Nanobody mutations at a helical site on PtpB

The target is PtpB, a low molecular weight protein-tyrosine-phosphatase from Staphylococcus haemolyticus. The site is a mostly helical surface that mixes charged, polar and hydrophobic side chains, and the binder is a 118-residue nanobody. All structures and outcomes here are computed predictions that have not been tested experimentally.

Target sequence: MRITFVCTGNTCRSPIAESIAKKMLVDDTINSRGLFAIDGQSVSPESLEVIMEHNLPEPTVAKQFSEKDLNSDLILTMTDMHKQQLVSHYGDNGRIYQLSEYVGEIGDIVDPFGGSIDTYRQTFEQLLYLIGKLRTNS

Starting nanobody: EVQLVESGGGLVQPGGSLRLSCAASGFTDKYGSMSWVRQAPGKGLEWIGRIGYYGYTYYNPSLKSLVTISRDNSKNTLYLQMNSLRAEDTATYYCARDDIADFLKIYWGQGTTVTVSS

This is the structural model for those sequences.
């Protein structure tokens, strides 16, 4: 499957999700996008540090979500608000979900922006758990 | 060699408290997530919860108010605190560990038995 993770800037949360999923979902094509991203912007230093601590695949640089990404088999957002923004702008194609809801959990992925490395590590562990449930659901 | 060794089980009276420990050794990946699972006599496995290296926890919703999971990374030890124990908490309690480098491998301890009886 082609799976696209979505957050706001594609520099903090969805790059971590991309790297975890590239490791865990080896048979799938993994991308990440931002709703308000600057194409080519580097992943945050804190997100890269967490990814490197775990020897995970490096994520791609930031890229704006566009209509082409609606062709993904699955679009997984970090928050309910991200889901609602996508559905409001593009319509509901039946493949757009909040990540936690899709795997039977509750809650948004908290934005670690402006926080310490420890805040990014907690975001990492939340994503590790939730993406691990994608493998058991597929 | 990798090992997970549970301890702290035994006989306890209803209403009592117990803290189980699981000592981990031999793992090269220190970042592995750890879990508690129990099996009552004649029943299937029941997942209790999971804790990551950085302390992020998930609990079985039906047990969330009854237990607390913690870990001490300096001792490579996982803990399960149980309070207000009842007869239905009688089970063998297992420790499990994931390896982030190889998610296909889950390591299990041999278990420790808790008996809640007056």
């Amino acid at each position: 499957m082609r799976i696209t993770f979505v957050c706001t800037g594609n520099t903090c949360r969805s790059p971590i999700a991309e790297s975890i999923a590239k490791k865990m979902l080896v048979d799938d094509t993994i991308n990440s996008r931002g709703l308000f991203a600057i194409d080519g912007q580097s992943v945050s230093p804190e997100s890269l540090e967490v990814i490197m601590e775990h020897n995970l695949p490096e994520p791609t640089v930031a890229k704006q979500f566009s209509e082409k990404d609606l062709n993904s088999d699955l679009i997984l957002t970090m928050t309910d608000m991200h889901k609602q923004q996508l559905v409001s702008h593009y319509g509901d194609n039946g493949r757009i979900y909040q990540l936690s809801e899709y795997v039977g959990e509750i809650g948004d992925i908290v934005d670690p922006f402006g926080g310490s490395i420890d805040t990014y590590r907690q975001t990492f562990e939340q994503l590790l758990y939730l993406i691990g449930k994608l493998r058991t659901n597929s | 060699e990798v090992q997970l060794v549970e301890s702290g089980g035994g006989l306890v009276q209803p209403g009592g408290s117990l803290r189980l420990s699981c000592a981990a050794s031999g793992f090269t990946d220190k970042y592995g997530s750890m879990s508690w699972v129990r099996q009552a006599p004649g029943k299937g496995l029941e997942w209790i919860g999971r804790i990551g290296y950085y302390g992020y926890t998930y609990y079985n919703p039906s047990l969330k108010s009854l237990v607390t999971i913690s870990r001490d990374n300096s001792k490579n030890t996982l803990y399960l605190q149980m309070n207000s124990l009842r007869a239905e908490d009688t089970a063998t309690y297992y420790c499990a560990r994931d390896d982030i480098a190889d998610f296909l491998k889950i390591y299990w301890g041999q278990g420790t038995t808790v008996t809640v009886s007056s």

Residues are numbered sequentially along each chain, not by an antibody scheme. In the starting model, CDR2 residues Y53 to Y56 gather around target E125 with backbone hydrogen bonds, and binder Y54 also hydrogen bonds to target E53 and H54. Y31 in CDR1 rests against that same target pair, while binder R50 and Y58 meet target Y129. CDR3 reaches target K23, M24, L128 and R135. Each design below is made from the working design, meaning the best so far, and compared with it.

The first design is Y31S/S33F/Y54H/G55R, and the takeaway is that predicted binding deteriorates. It replaces both tyrosines lying against target E53 and H54, enlarges a CDR1 residue that grazes target L128, and puts arginine in place of a glycine bonded to target E125. The model cannot place this variant reliably. Lost aromatic packing and added crowding are both plausible causes, but the four mutations cannot be separated.

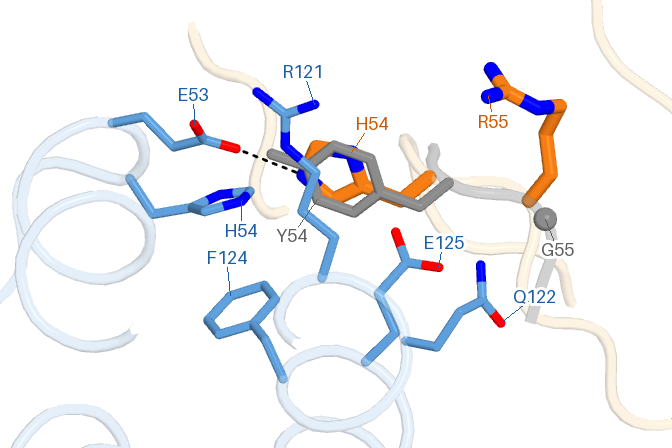
Binder mutations Y54H and G55R near target E53, H54, R121 and E125, with old side chains in gray, new ones in orange and target residues in blue. These views use one predicted model apiece and draw its polar contacts as dashes; some don't hold up in repeat predictions, and the text doesn't count them.

For the F103V variant, the interface is predicted to bind better. In CDR3, phenylalanine touches target K23, M24, L128 and R135, whereas valine packs only against K23 and M24 and keeps the backbone hydrogen bond to R135. Binder I100 gains target L56, binder Y56 trades target Q126 for Q122, and binder G55 loses its bond to target E125. The smaller side chain may let the loop settle more comfortably. F103V becomes the working design.

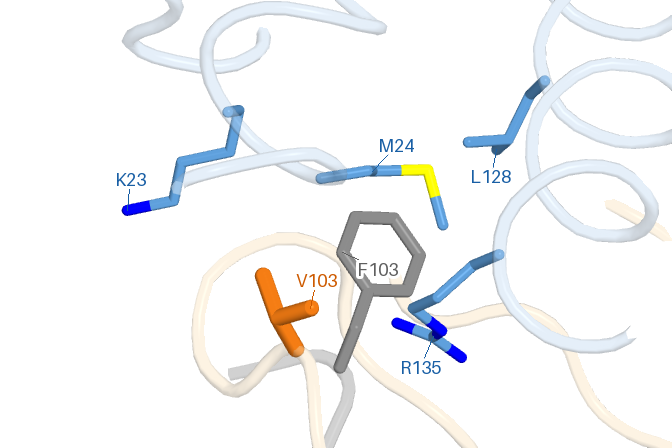
Binder mutation F103V with target K23, M24, L128 and R135.

The Y31F variant, modelled in complex with the target, is seemingly a weaker binder. Removing the hydroxyl leaves this CDR1 ring against target E53 and H54 as before, and binder Y54 picks up a contact with target F124. These contacts do not explain the decline, and the mutation is not kept.

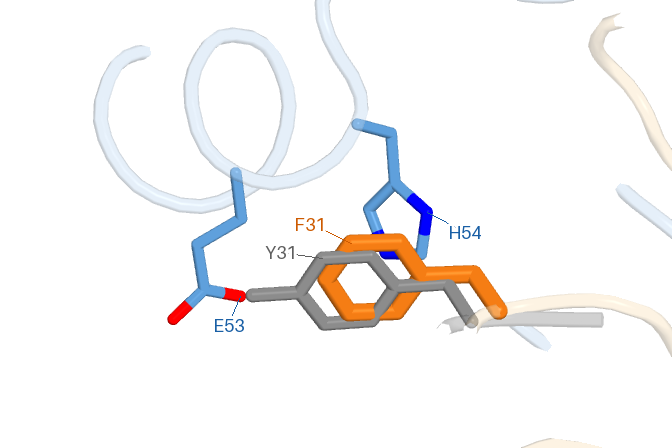
Binder mutation Y31F beside target E53 and H54.

A101L in the binder is expected to lower affinity for the target. The CDR3 alanine only brushes target K23, and leucine makes similarly faint contact with target K23, H54 and N55. Binder Y56 gains target R121 and binder Y58 gains target Q126, but in this pose the added hydrophobic bulk appears to find nowhere to bury itself. The working design is unchanged.

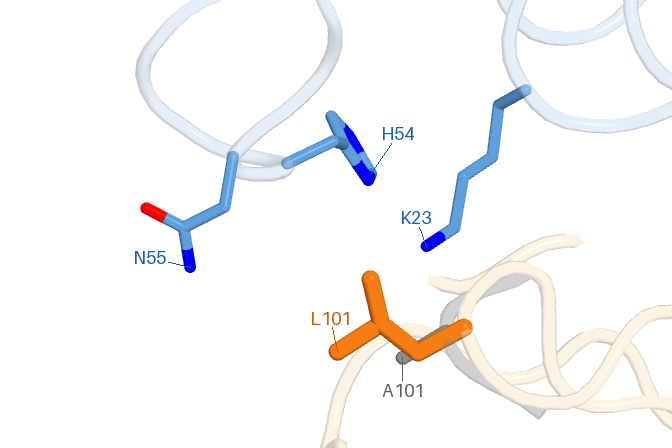
Binder mutation A101L near target K23, H54 and N55.

Here's the takeaway for G32A/Y58N/A101L/V103N: predicted binding improves. The pose shifts, and binder L101 now nestles against target M24, L56 and L128, a hydrophobic group well suited to leucine. Binder N103 gives up valine's contacts and only skims target R135, binder N58 retains target Y129, and binder A32, like the glycine before it, has no lasting contact. In CDR2, Y54 gains a backbone hydrogen bond to target Q122, G55 recovers its bond to target E125, and Y56 returns from target Q122 to Q126. Binder I100 lets go of target L56.

Since A101L alone is unfavorable, the leucine's fit probably depends on the accompanying mutations and the new pose. No single mutation can take the credit, and all four enter the working design.

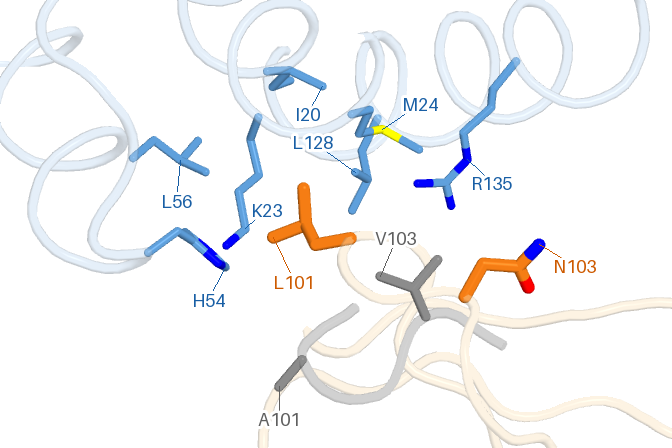
Binder mutations A101L and V103N near target K23, M24, L56, L128 and R135, with the old binder overlaid on the new pose.

For the Y54N variant, the interface is predicted to bind far worse. Binder Y54 hydrogen bonds to target E53 and H54, lies against target H54, R121, F124 and E125, and makes backbone hydrogen bonds to target Q122 and E125. With asparagine, no dependable pose emerges. Asparagine can also hydrogen bond, but it presumably lacks the reach and broad ring surface needed to span these residues. Y54 stays.

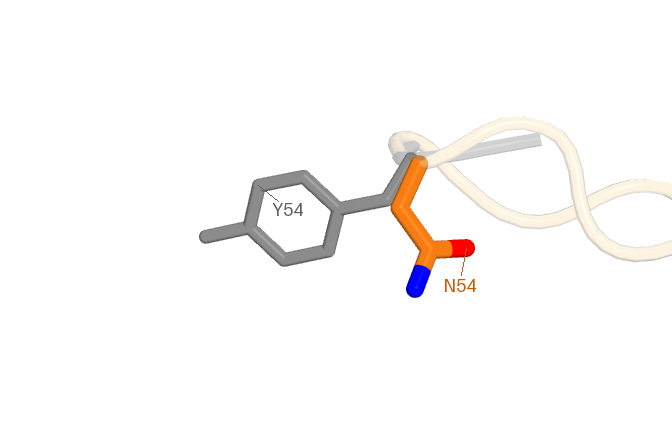
Binder mutation Y54N, with the old binder overlaid on the new pose.

The Y54N/L101M variant, modelled with the target, is seemingly a much weaker binder. Besides losing the tyrosine, it puts a more flexible side chain where leucine meets target M24, L56 and L128, and its placement is uncertain. Y54N alone causes a large drop, so all this shows about methionine is that it does not rescue the loss.

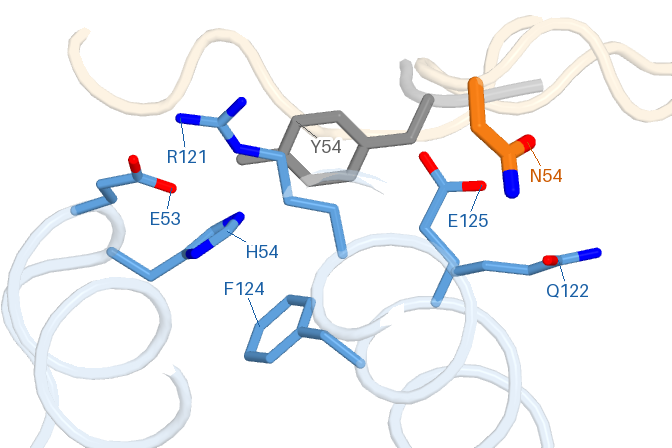
Binder mutation Y54N with target E53, H54, R121, Q122, F124 and E125.

N58Y/D98E/N103F/I106E in the binder is expected to lower affinity sharply. It restores the starting aromatics at binder position 58, beside target Y129, and position 103, near target R135. The other two mutations place glutamates at CDR3 positions without persistent target contacts. An altered loop shape is possible, but with no trustworthy pose the cause remains open.

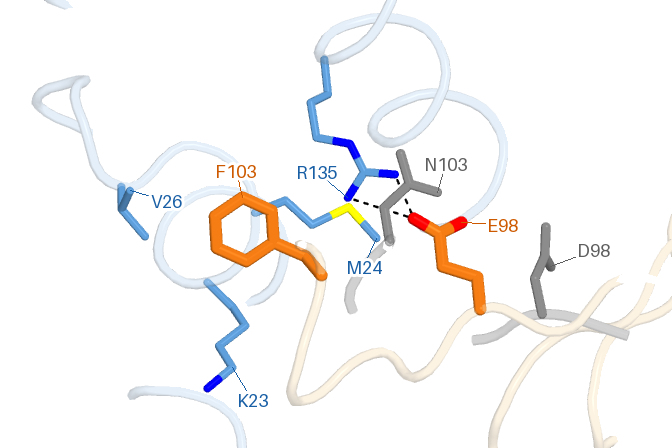
Binder mutations N103F and D98E with target K23, M24, V26 and R135.

The takeaway for G52R/Y53N/N58V/I100F is that predicted binding deteriorates greatly. In the working design, binder G52 sits at the edge of target E125 and Y53 makes a backbone hydrogen bond to it. Binder N58 meets target Y129, and binder I100 touches target L128 with a backbone bond to R135. The variant has no reliable placement. Arginine and phenylalanine might crowd their loops, though neither is tested alone.

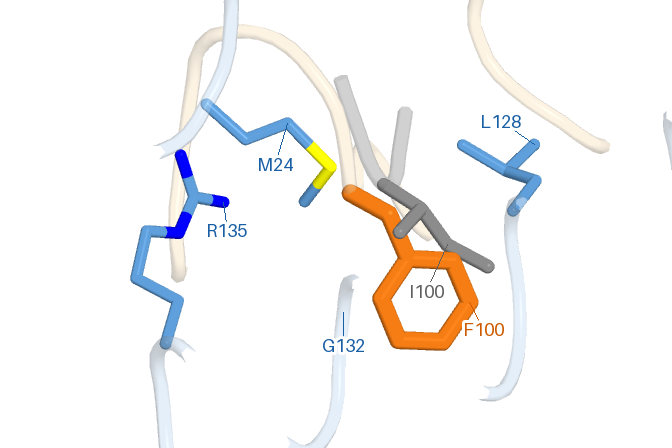
Binder mutation I100F with target M24, L128, G132 and R135.

For the I100L/D102E variant, the modelled interface binds about as well as before. Leucine at binder position 100 leans on target M24, replacing isoleucine's contact with target L128 and backbone bond to R135, while binder L101 gains target H54. Neither acid at position 102 engages the target consistently. The gains and losses may cancel, and the working design stays as it is.

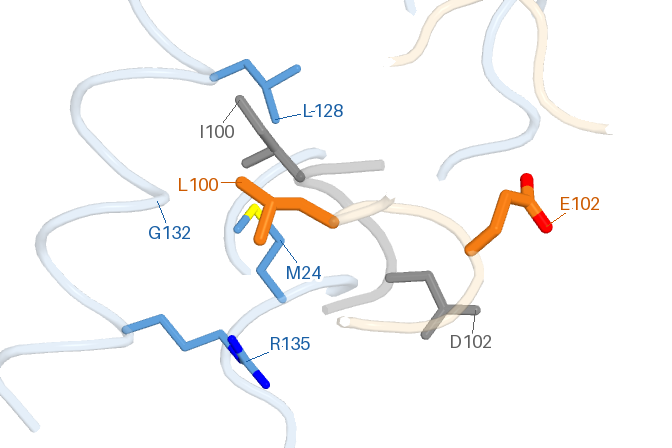
Binder mutations I100L and D102E with target M24, L128, G132 and R135.

The Y31F/D102E variant, modelled in complex with the target, is seemingly a stronger binder. Binder F31 rests on target H54 just as the tyrosine does. Binder E102, however, forms a salt bridge with target K23, where aspartate has no stable contact. Glutamate's extra methylene plausibly brings the charge within reach, although this pair alone cannot apportion the gain. Both mutations join the working design.

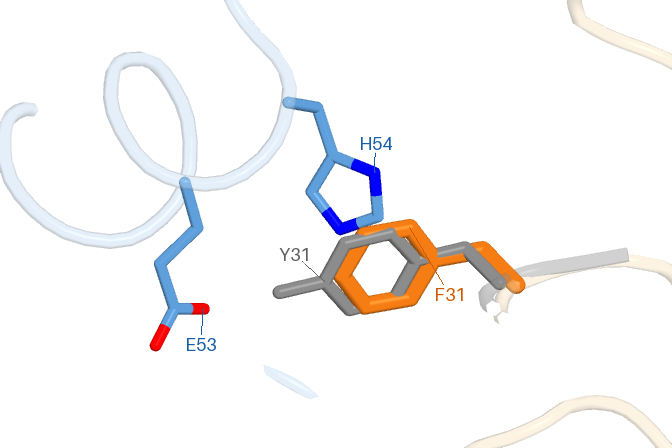
Binder mutation Y31F with target E53 and H54.

F31Y/K105E in the binder is expected to leave affinity essentially intact. Either ring at position 31 lies against target H54, and binder position 105 in CDR3 makes no sustained contact as lysine or glutamate. That may be why even a charge reversal matters little there. Neither mutation is kept.

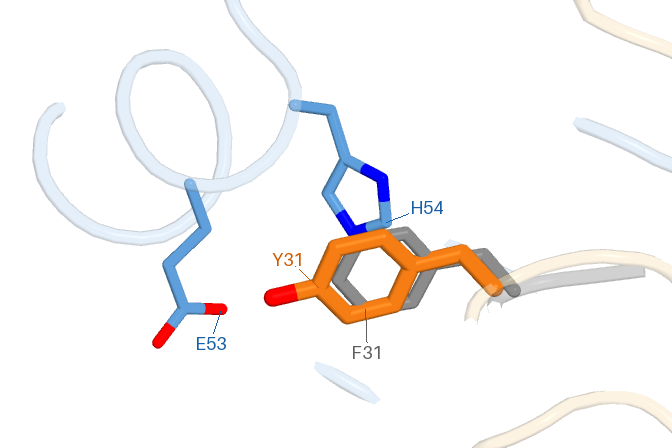
Binder mutation F31Y beside target E53 and H54.

Here's the takeaway for D98E/I100L: predicted binding holds steady. Binder position 98 stays disengaged, while L100 keeps target L128 but loses the backbone bond to target R135. Binder L101 trades target K23 for H54, N103 stops packing against target R135, and E102 loses its salt bridge to target K23. The contacts do not explain why these losses cost so little, which cautions against treating the bridge as essential. The working design is retained.

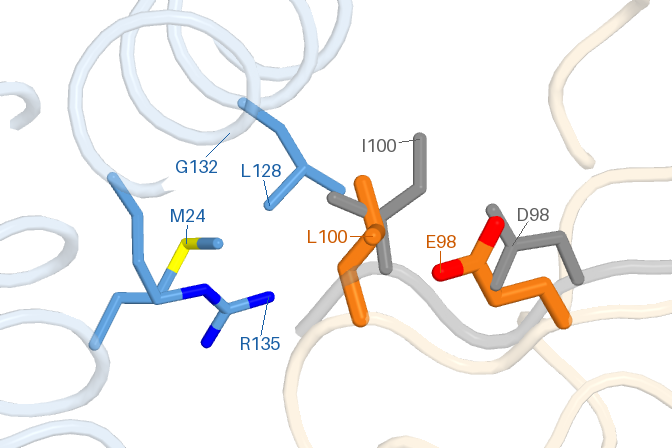
Binder mutations I100L and D98E with target M24, L128, G132 and R135.

For the K30T/Y54R/Y56F/E102D variant, the interface is computed to bind far worse. Binder K30 has no regular target contact, but the other mutations remove the Y54 ring, take the hydroxyl from Y56 beside target E125 and Q126, and shorten the acid that reaches target K23. The model finds no convincing pose. Given the Y54N result, losing that tyrosine is a likely contributor, even though arginine might seem suited to the nearby target glutamates.

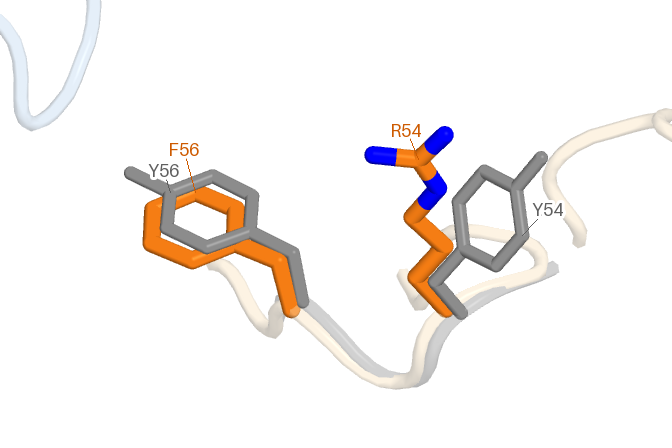
Binder mutations Y54R and Y56F, with the old binder overlaid on the new pose.

The Y54E/Y56L/I100Y/N103Q variant is, as modelled, a much weaker binder. It replaces both CDR2 rings that press on target E125 and both CDR3 residues that hydrogen bond to target R135, and its pose is unresolved. Glutamate at binder position 54 could be repelled by target E53 and E125, though that effect cannot be separated from the rest.

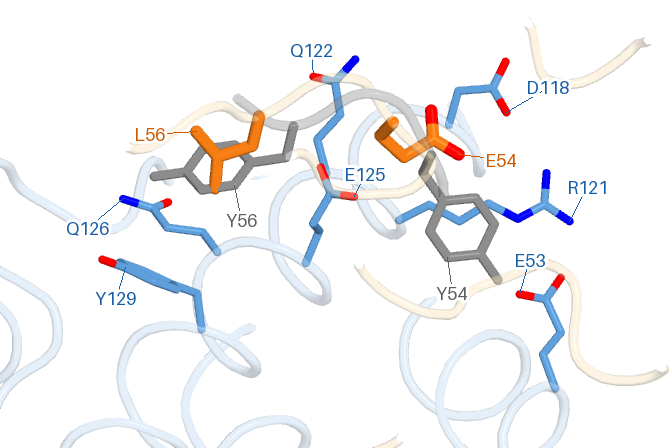
Binder mutations Y54E and Y56L with target E53, R121, Q122, E125, Q126 and Y129.

F31Y/N58Y/N103F/I106E in the binder is expected to lower affinity. Binder Y58 extends beyond target Y129 to Q126 and L130, and binder Y56 gains contact with target Q122 and a hydrogen bond to Q126. Binder F103 touches target M24 and R135 but lacks asparagine's hydrogen bond to R135. Binder I100 also loses its bond to that arginine, and L101 loses target K23. Position 31 keeps target H54, and position 106 remains disengaged. The added packing may not make up for poorer CDR3 anchoring, and the design is set aside.

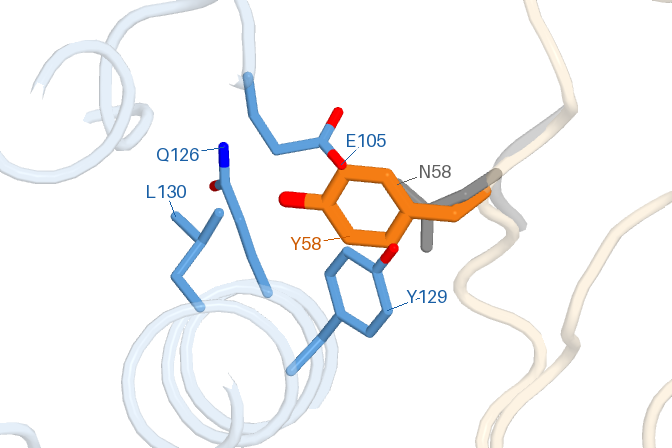
Binder mutation N58Y with target E105, Q126, Y129 and L130.

For F31Y alone, the takeaway is that predicted binding holds steady. The ring stays against target H54, binder I100 gains target M24, and binder L101 exchanges target K23 for H54. The hydroxyl seems to matter little in this background, which points to D102E as the likelier source of the earlier Y31F/D102E gain. The working design keeps F31.

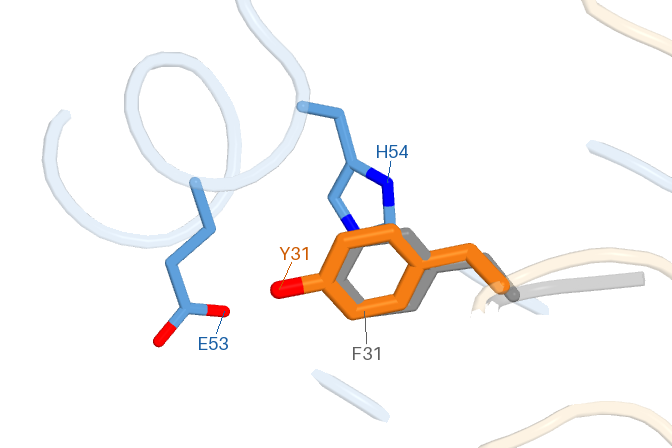
Binder mutation F31Y with target E53 and H54.

The best design overall is the one reached with Y31F/D102E, which differs from the start by Y31F/G32A/Y58N/A101L/D102E/F103N. It is predicted to bind far better than the starting nanobody, with moderate confidence in the modelled interface.

Final nanobody: EVQLVESGGGLVQPGGSLRLSCAASGFTDKFASMSWVRQAPGKGLEWIGRIGYYGYTNYNPSLKSLVTISRDNSKNTLYLQMNSLRAEDTATYYCARDDILENLKIYWGQGTTVTVSS

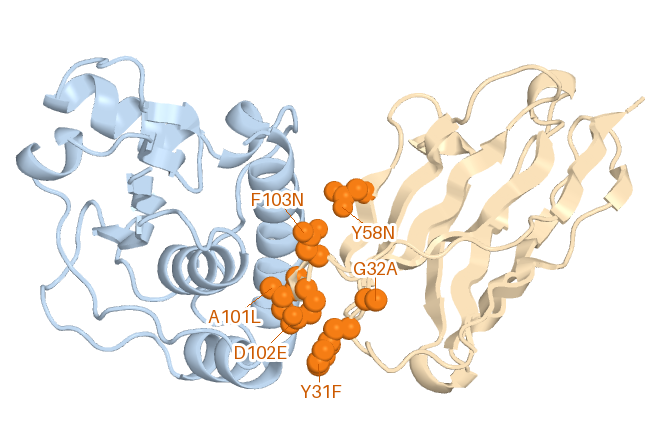
The whole final complex, with the target in pale blue, the binder in pale orange and side chains that differ from the start as orange spheres.

The predictions favor a binder that holds this site through both CDR2 and CDR3. The clearest preference is for tyrosine at binder position 54, hydrogen bonding to target E53 and H54 while packing against R121 and E125. Around it, binder positions 53 to 56 form backbone hydrogen bonds to target E125, and the best design retains G55 and Y56. An aromatic ring at position 31 covers target H54, with either phenylalanine or tyrosine serving in the final background, and binder R50 and N58 meet target Y129.

In CDR3, the predictions favor branched aliphatic side chains at positions 100 and 101 for the patch formed by target M24, L56 and L128, provided the pose lets L101 reach it. Polar partners suit the rim of that patch, with glutamate at 102 for target K23 and asparagine at 103 for target R135. They argue most strongly against replacing binder Y54. They also disfavor phenylalanine at 103 and, on the weaker evidence of combined mutations, arginine in place of the CDR2 glycines.